Mutating a nanobody against a Vibrio ParB/Srx family protein

The target is a ParB/Srx family N-terminal domain-containing protein from Vibrio.

Target sequence: MQNHLIITDQERSDDVEIISVDKLREFYNPFSAWFELMGSPITKEEVFACIEAGEAELVFTELFTQADKFTEEQANKARKNHIKKIAYFVVNGFRDPIDVECLDSDDFRINDGNHRLCAAIILGYTHIKAYLGGFLDCAYEAELLTES

Starting nanobody, numbered sequentially along the chain: QVQLVESGGGLVQAGGSLRLSCAVSGRSVSTLDMGWFRQAPGKEREFVAGINSAIDRTYVADSAKGRFTISRDNAKNSVYLQMDSLKPEDTALYYCAAVLAVPHLNVRNEGVYLYWGQGTQVTVSS

Structure prediction before any mutation:
């Protein structure tokens, strides 16, 4: 099933922001979002290999809140599914804003959208749509947002 | 194993022309997004021209617009950069770069490419 990330303006919020990918990366690496369970960051090479194999797919990805319960085989399968989902967004694009919590001027959490942020990086995007929660002054201090 | 080999650089007087070639091996050039980048001494590497093969579209940096043309020859598995009306500020080491073609790739961003050539020197004398 092909499941395009909906880029239609279905959001009614005035708080969708356009934030800098490069500045966010100074404080957060989405390729390492699942590091505790998988032992290493996902690489661009793995994503492109998945695309070349025709395996890009919008799949369900398991939460890794209980990593000590996963076998090596389960962790490898989860890694493959994360790669497939990132690859899906690289090939098909995406529209939905990511969800970022601003905890401090150097501390940001992605509540939702790690795969989309990985895809944006792979595609070379300089900016991404985001909902920003928490302390918005921190986003300005970190230069995720700039005043014009 | 994609490999890229640039050629065609050299010394040329201002106002002259050169054609750079990027020979691709290991994969059909038609399946790759490609870019030309250049780096002058003491400067950061900058985008010159690129092809998104997934949508068959070419791009040229503003500094080279109207003077440089990028093209692809599938039969020779090569990409070319035709450089006309050369200026001393075009003096640089020119690199070609490649990655698997996808429709949404920002070909201007050097960070998207996985394969790079070794570069060919272009020197434009005044």
């Amino acid at each position: 099933m092909q499941n395009h990330l909906i880029i239609t303006d279905q959001e009614r919020s005035d708080d969708v922001e356009i934030i800098s990918v490069d500045k966010l990366r100074e404080f957060y690496n989405p390729f390492s979002a699942w590091f505790e369970l998988m032992g290493s960051p996902i690489t661009k090479e793995e994503v492109f290999a998945c695309i070349e194999a025709g395996e890009a797919e919008l799949v369900f990805t398991e939460l890794f809140t209980q990593a000590d319960k996963f076998t090596e085989e389960q962790a490898n399968k989860a890694r493959k599914n994360h790669i497939k989902k990132i690859a899906y967004f690289v090939v098909n694009g995406f529209r939905d804003p990511i969800d970022v919590e601003c905890l401090d001027s150097d501390d940001f959490r992605i509540n939702d959208g790690n795969h989309r942020l990985c895809a944006a990086i792979i595609l070379g995007y300089t900016h991404i749509k985001a909902y920003l929660g928490g302390f918005l002054d921190c986003a300005y201090e970190a230069e995720l947002l700039t005043e014009s | 194993q994609v490999q890229l080999v640039e050629s065609g650089g050299g010394l040329v007087q201002a106002g002259g022309s050169l054609r750079l070639s990027c020979a691709v091996s290991g994969r059909s050039v038609s399946t790759l997004d490609m870019g030309w980048f250049r780096q002058a001494p003491g400067k950061e590497r900058e985008f010159v021209a690129g092809i998104n093969s997934a949508i068959d579209r070419t791009y040229v940096a503003d500094s080279a617009k109207g003077r440089f043309t990028i093209s692809r020859d599938n039969a020779k598995n090569s990409v070319y950069l035709q450089m006309d009306s050369l200026k001393p500020e075009d003096t640089a080491l020119y690199y070609c770069a490649a990655v698997l073609a996808v429709p949404h790739l920002n070909v201007r961003n050097e960070g998207v490419y996985l394969y790079w050539g070794q570069g060919t020197q272009v020197t434009v004398s005044s």

All structures here, and every gain, loss or tie in binding, are computed rather than measured.

The first variant carries V112A in the binder's CDR3, where valine only grazes target residues I122, L123 and G124. In terms of predicted binding, V112A makes the binder inferior to the parent sequence, here the starting design. Alanine still brushes the same residues, but binder L114 loses its contact with target E45. Valine may therefore help position the neighboring part of the loop.

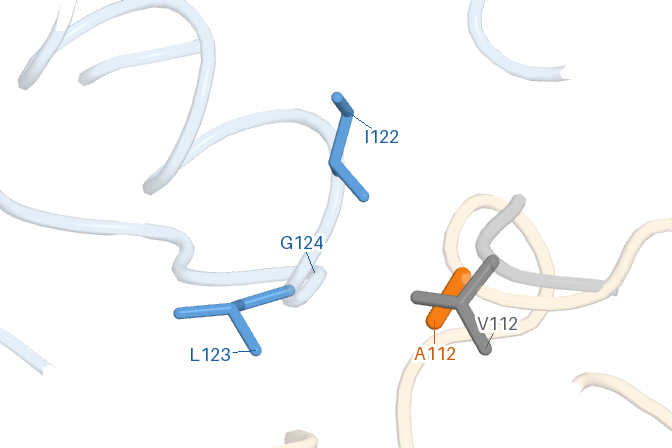
V112A beside target I122, L123 and G124, with the old side chain in gray, the new one in orange and target residues in blue. In every panel, a dashed line is a polar contact in that particular model; the description keeps to bonds found in a majority of the models.

H104F changes a CDR3 histidine that rests against target N92 and L123. With H104F, the binder is expected to bind far less avidly. No reliable binding mode emerges, so there are no new contacts to read. Possibly the larger, wholly nonpolar ring is too bulky for this spot.

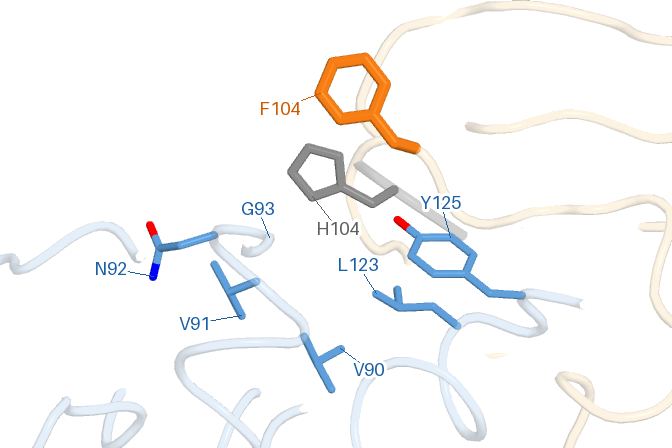
H104F, overlaid on the parent pose, with target V90 to G93, L123 and Y125.

The next variant pairs L100F with N106G, both in CDR3. L100 lies against target F48, I51 and E52, while N106 hydrogen-bonds to the backbone of target L123 and G124. The computed result is much weaker binding, and the complex has no dependable arrangement. Phenylalanine could crowd the helix, or glycine could loosen the loop, but the two effects cannot be separated.

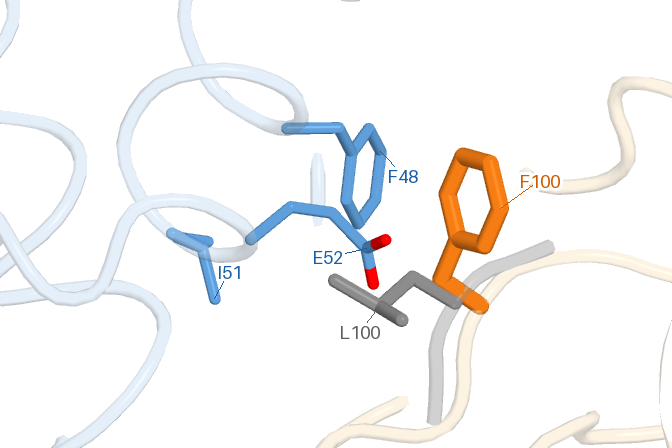
L100F with target F48, I51 and E52.

T31S removes a methyl group from a CDR1 residue that has no lasting contact with the target. Checked in silico, it looks like an upgrade. Serine makes no steady contact either, so the contacts do not explain the gain. T31S joins the parent sequence.

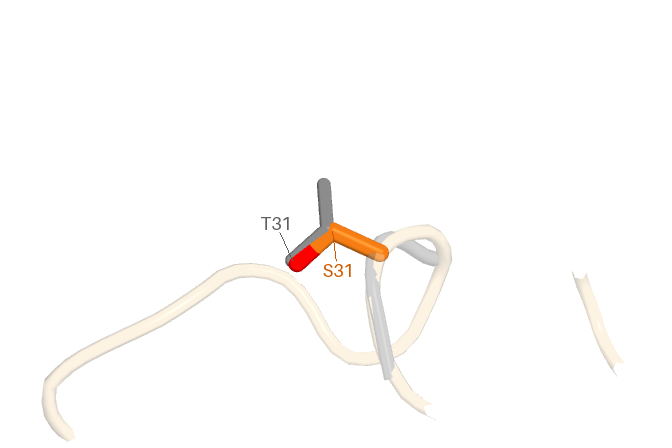
T31S, with no target residue near enough to be drawn.

H104K and L105F come together in CDR3. In the new parent, both original residues lean on target L123, and H104 also forms a backbone hydrogen bond to target Y125. The variant's predicted affinity comes out behind the parent's. The binder docks differently, with K104 forming a salt bridge to target D107 and F105 pairing its backbone with that of target F27. These new bonds apparently do not make up for the original fit, though neither mutation can be singled out.

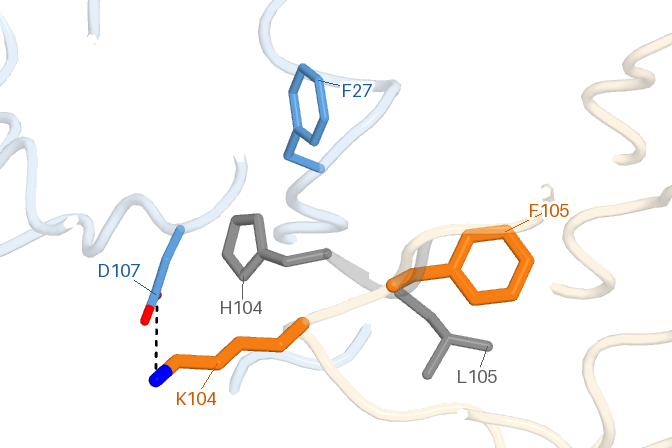
H104K and L105F with target F27 and D107, the parent binder overlaid on the new pose.

L105E puts a negative charge in place of the leucine that sits against target L123. In terms of modelled binding, it leaves the binder far inferior to the parent sequence, with no credible docked structure. A carboxylate is costly to strip of water, and a nonpolar partner such as L123 probably offers little in return.

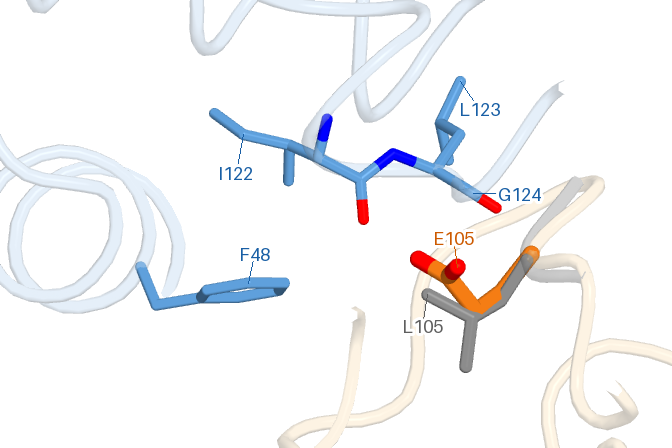
L105E, overlaid on the parent pose, with target F48 and I122 to G124.

L105G removes the side chain of that same leucine, the neighbor of target L123. The prediction is that the binder may well bind far less avidly, and again it finds no well-defined position. Since glycine brings no charge, the likely common thread is loss of leucine's hydrophobic contact. Extra loop flexibility may add to the cost.

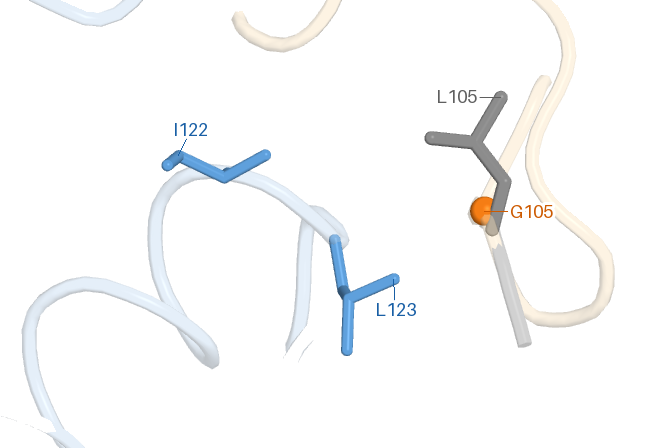
L105G with target I122 and L123.

G111N adds a side chain to a CDR3 glycine whose backbone hydrogen-bonds to target K44. Computed binding is essentially unaltered. Asparagine keeps that bond and adds no new contact, which suggests that the position has room for a side chain and does not depend on glycine's flexibility. The parent sequence keeps G111.

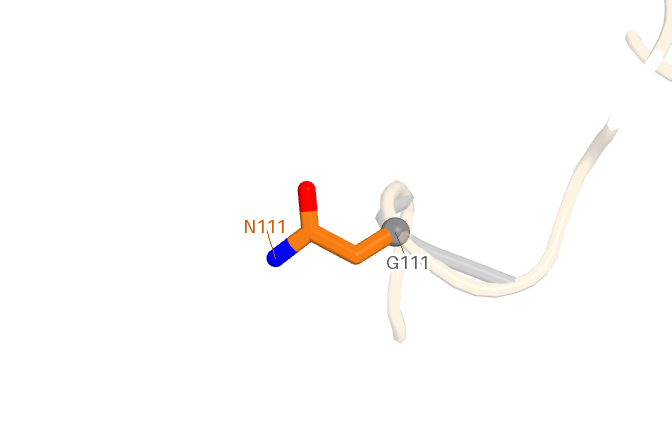
G111N, with no target residue within drawing range.

Y113E replaces a CDR3 tyrosine that makes only glancing contact with target K44. Checked in silico, it looks like a major downgrade. Although glutamate might seem a natural partner for lysine, no trustworthy complex forms. So slight a contact hardly explains the loss, and tyrosine may instead be supporting the binder's own loop.

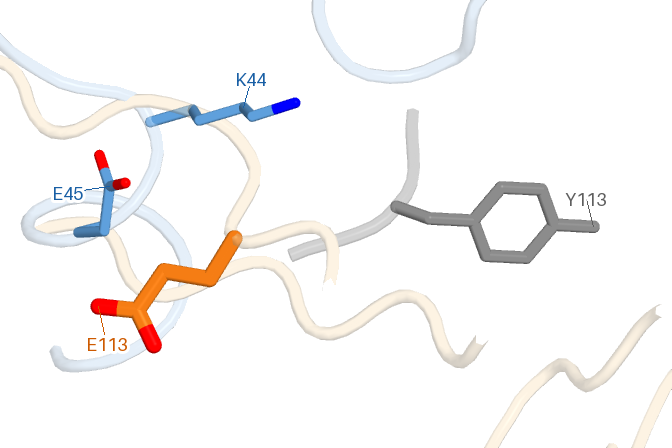
Y113E, overlaid on the parent pose, with target K44 and E45.

Y113W exchanges the same tyrosine, at the fringe of target K44, for a larger aromatic residue. Its predicted affinity falls far behind the parent's, and its placement on the target is uncertain. Aromatic character alone thus seems insufficient. Both results at this position would fit a structural role that calls for tyrosine's particular size or its hydroxyl.

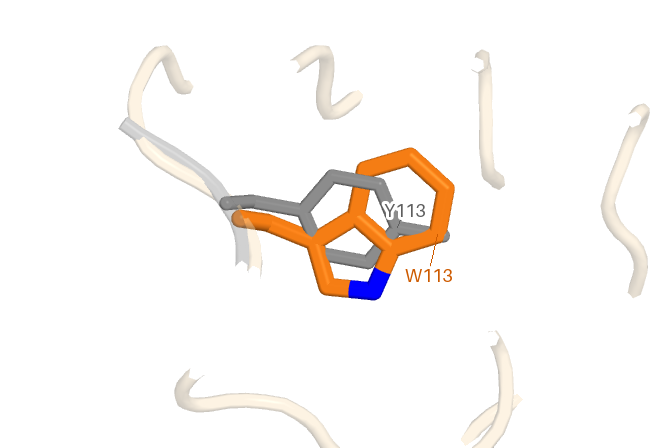
Y113W, overlaid on the parent pose, with no target residue close enough to show.

R27Q neutralizes a CDR1 arginine that lies along target E52 and forms a salt bridge with it. For target binding, the model places this variant below the parent sequence. Glutamine still hydrogen-bonds to E52, but that presumably replaces neither the charge attraction nor the contact made by the longer side chain.

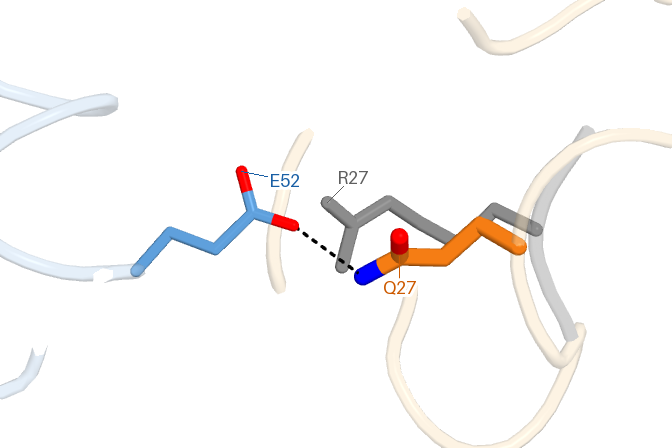
R27Q with target E52.

H104L returns to the histidine that touches target L123 and has a backbone hydrogen bond to target Y125. With H104L, the binder is predicted to bind more avidly. Leucine stays against L123, while the bond to Y125 no longer appears. A branched, nonpolar side chain probably fits here better than either histidine or the bulkier phenylalanine. H104L is carried forward alongside T31S.

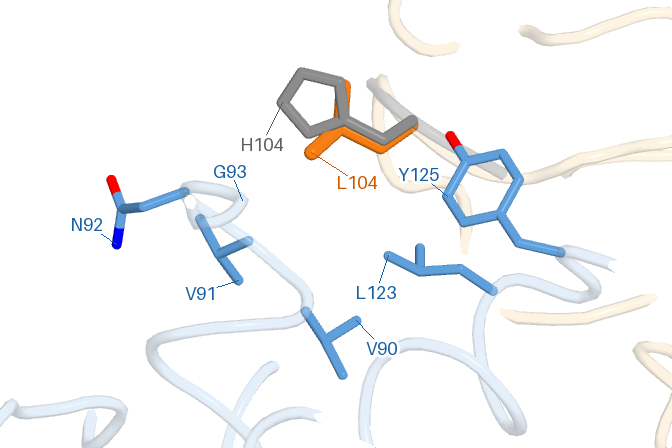
H104L with target V90 to G93, L123 and Y125.

D33N in CDR1 is combined with G111E in CDR3. D33 has no persistent target contact, and G111 offers its backbone hydrogen bond to target K44. The computed outcome is tighter binding. N33 still makes no steady contact, whereas E111 keeps the backbone bond and gains a salt bridge to target R25, despite lying near the like-charged target D22. That bridge is a plausible cause, given that neutral asparagine here made little difference, but D33N may contribute too. Both mutations enter the parent sequence.

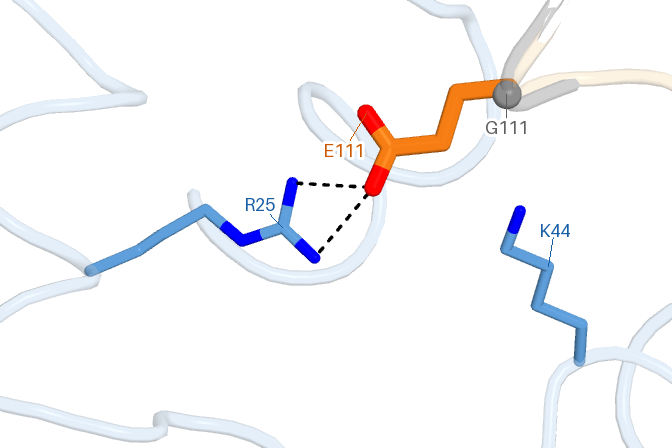
G111E with target R25 and K44.

V99Y enlarges a CDR3 valine that nestles against target F48. In silico, it looks like a severe downgrade, and no convincing bound structure is found. Two aromatic rings can stack favorably, but only if there is space, and a site that suits valine may simply be too tight for tyrosine.

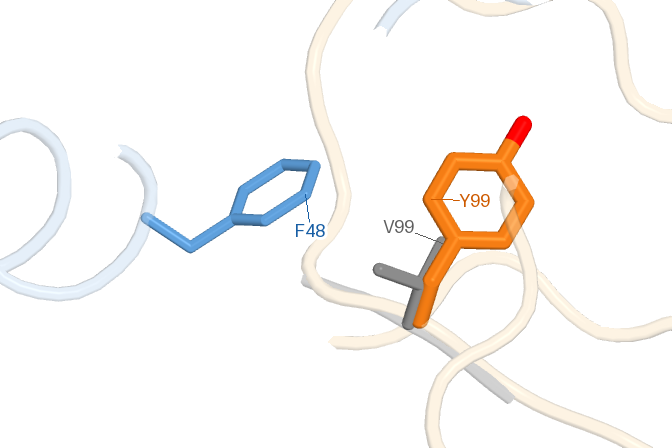
V99Y, overlaid on the parent pose, with target F48.

L104S is paired with V112I. L104 sits against target L123, and V112 skims target K44, I122, L123 and G124. The expected affinity comes out far behind that of the parent sequence. Both new residues keep their predecessors' partners, but binder V102 loses contact with target I51. Serine offers less nonpolar surface, and isoleucine may nudge the loop, so either or both could be responsible.

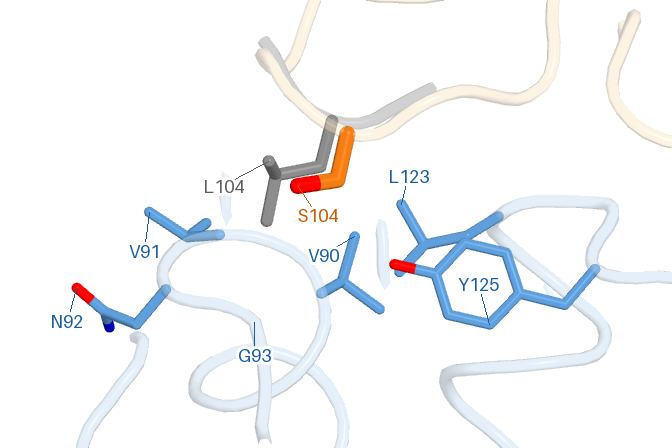
L104S with target V90 to G93, L123 and Y125.

V112L alone changes the valine that lightly touches target K44 and I122 to G124. In terms of predicted binding, it makes the binder much inferior to the parent sequence. Leucine presses more firmly on L123, and binder N106 gains contact with target Y125, yet binder V102 again parts from target I51. Extra bulk at 112 probably displaces the loop. As alanine also fared worse, valine's size seems to suit the position best.

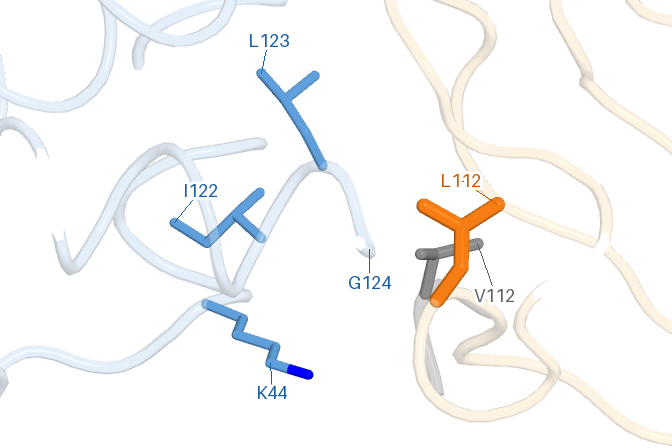
V112L with target K44 and I122 to G124.

V112S and L114D make two CDR3 positions polar. V112 has only its light contacts around target L123, while L114 now lies against target K44, E45 and F48. The binder is expected to bind far less avidly, and it adopts no reliable orientation. Aspartate would give up hydrophobic contact with F48 and bring a negative charge near E45, while serine may support the loop poorly. Their shares of the loss are unknown.

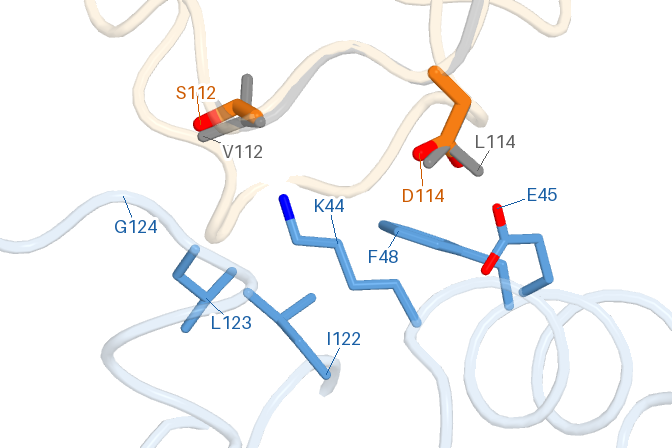
L114D and V112S, overlaid on the parent pose, with target K44, E45, F48 and I122 to G124.

L105V shortens the leucine that meets target L123 while keeping it nonpolar. Computed binding is weaker, though the drop is smaller than those seen with glutamate or glycine. Valine only just reaches L123, suggesting that this position needs length as well as hydrophobicity.

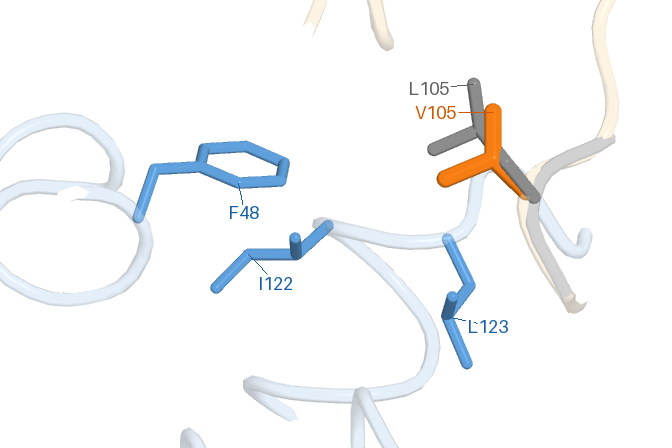
L105V with target F48, I122 and L123.

The best design overall carries T31S, D33N, H104L and G111E. It is predicted to bind far better than the starting nanobody, and its interface is modelled with confidence.

Final sequence: QVQLVESGGGLVQAGGSLRLSCAVSGRSVSSLNMGWFRQAPGKEREFVAGINSAIDRTYVADSAKGRFTISRDNAKNSVYLQMDSLKPEDTALYYCAAVLAVPLLNVRNEEVYLYWGQGTQVTVSS

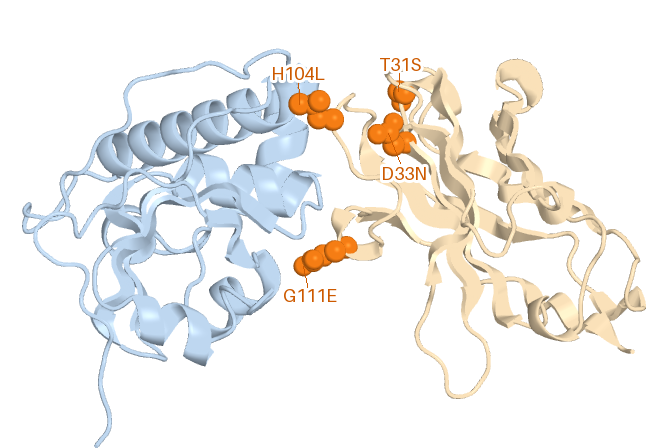
The final complex, with the target in pale blue, the binder in pale orange and the side chains that differ from the start as orange spheres.

The predictions favor a binder whose CDR3 covers two largely nonpolar patches with medium-sized aliphatic side chains. Binder V99, L100, V102 and L114 gather around target F48 and I51, while binder L104 and L105 meet target L123. Leucine is the best residue tried at both 104 and 105. Beside them, binder N106 and N109 hydrogen-bond to the target backbone at L123 and G124, although neither is tested alone.

Around these patches, the predictions favor complementary charges: arginine at binder position 27 for target E52, and probably glutamate at 111 for target R25, with its backbone bonded to target K44. Binder S31 and N33 are retained without any clear role in contact.

The changes to avoid, on these predictions, are large aromatic rings at 99 and 104, and a shorter or charged side chain at 105. Phenylalanine at 100, glycine at 106, serine at 104 and aspartate at 114 are suspect, but appear only in combinations. Binder V112 and Y113 are best left alone: they hardly touch the target, yet every replacement tried is predicted to weaken binding, perhaps because they hold the loop in shape.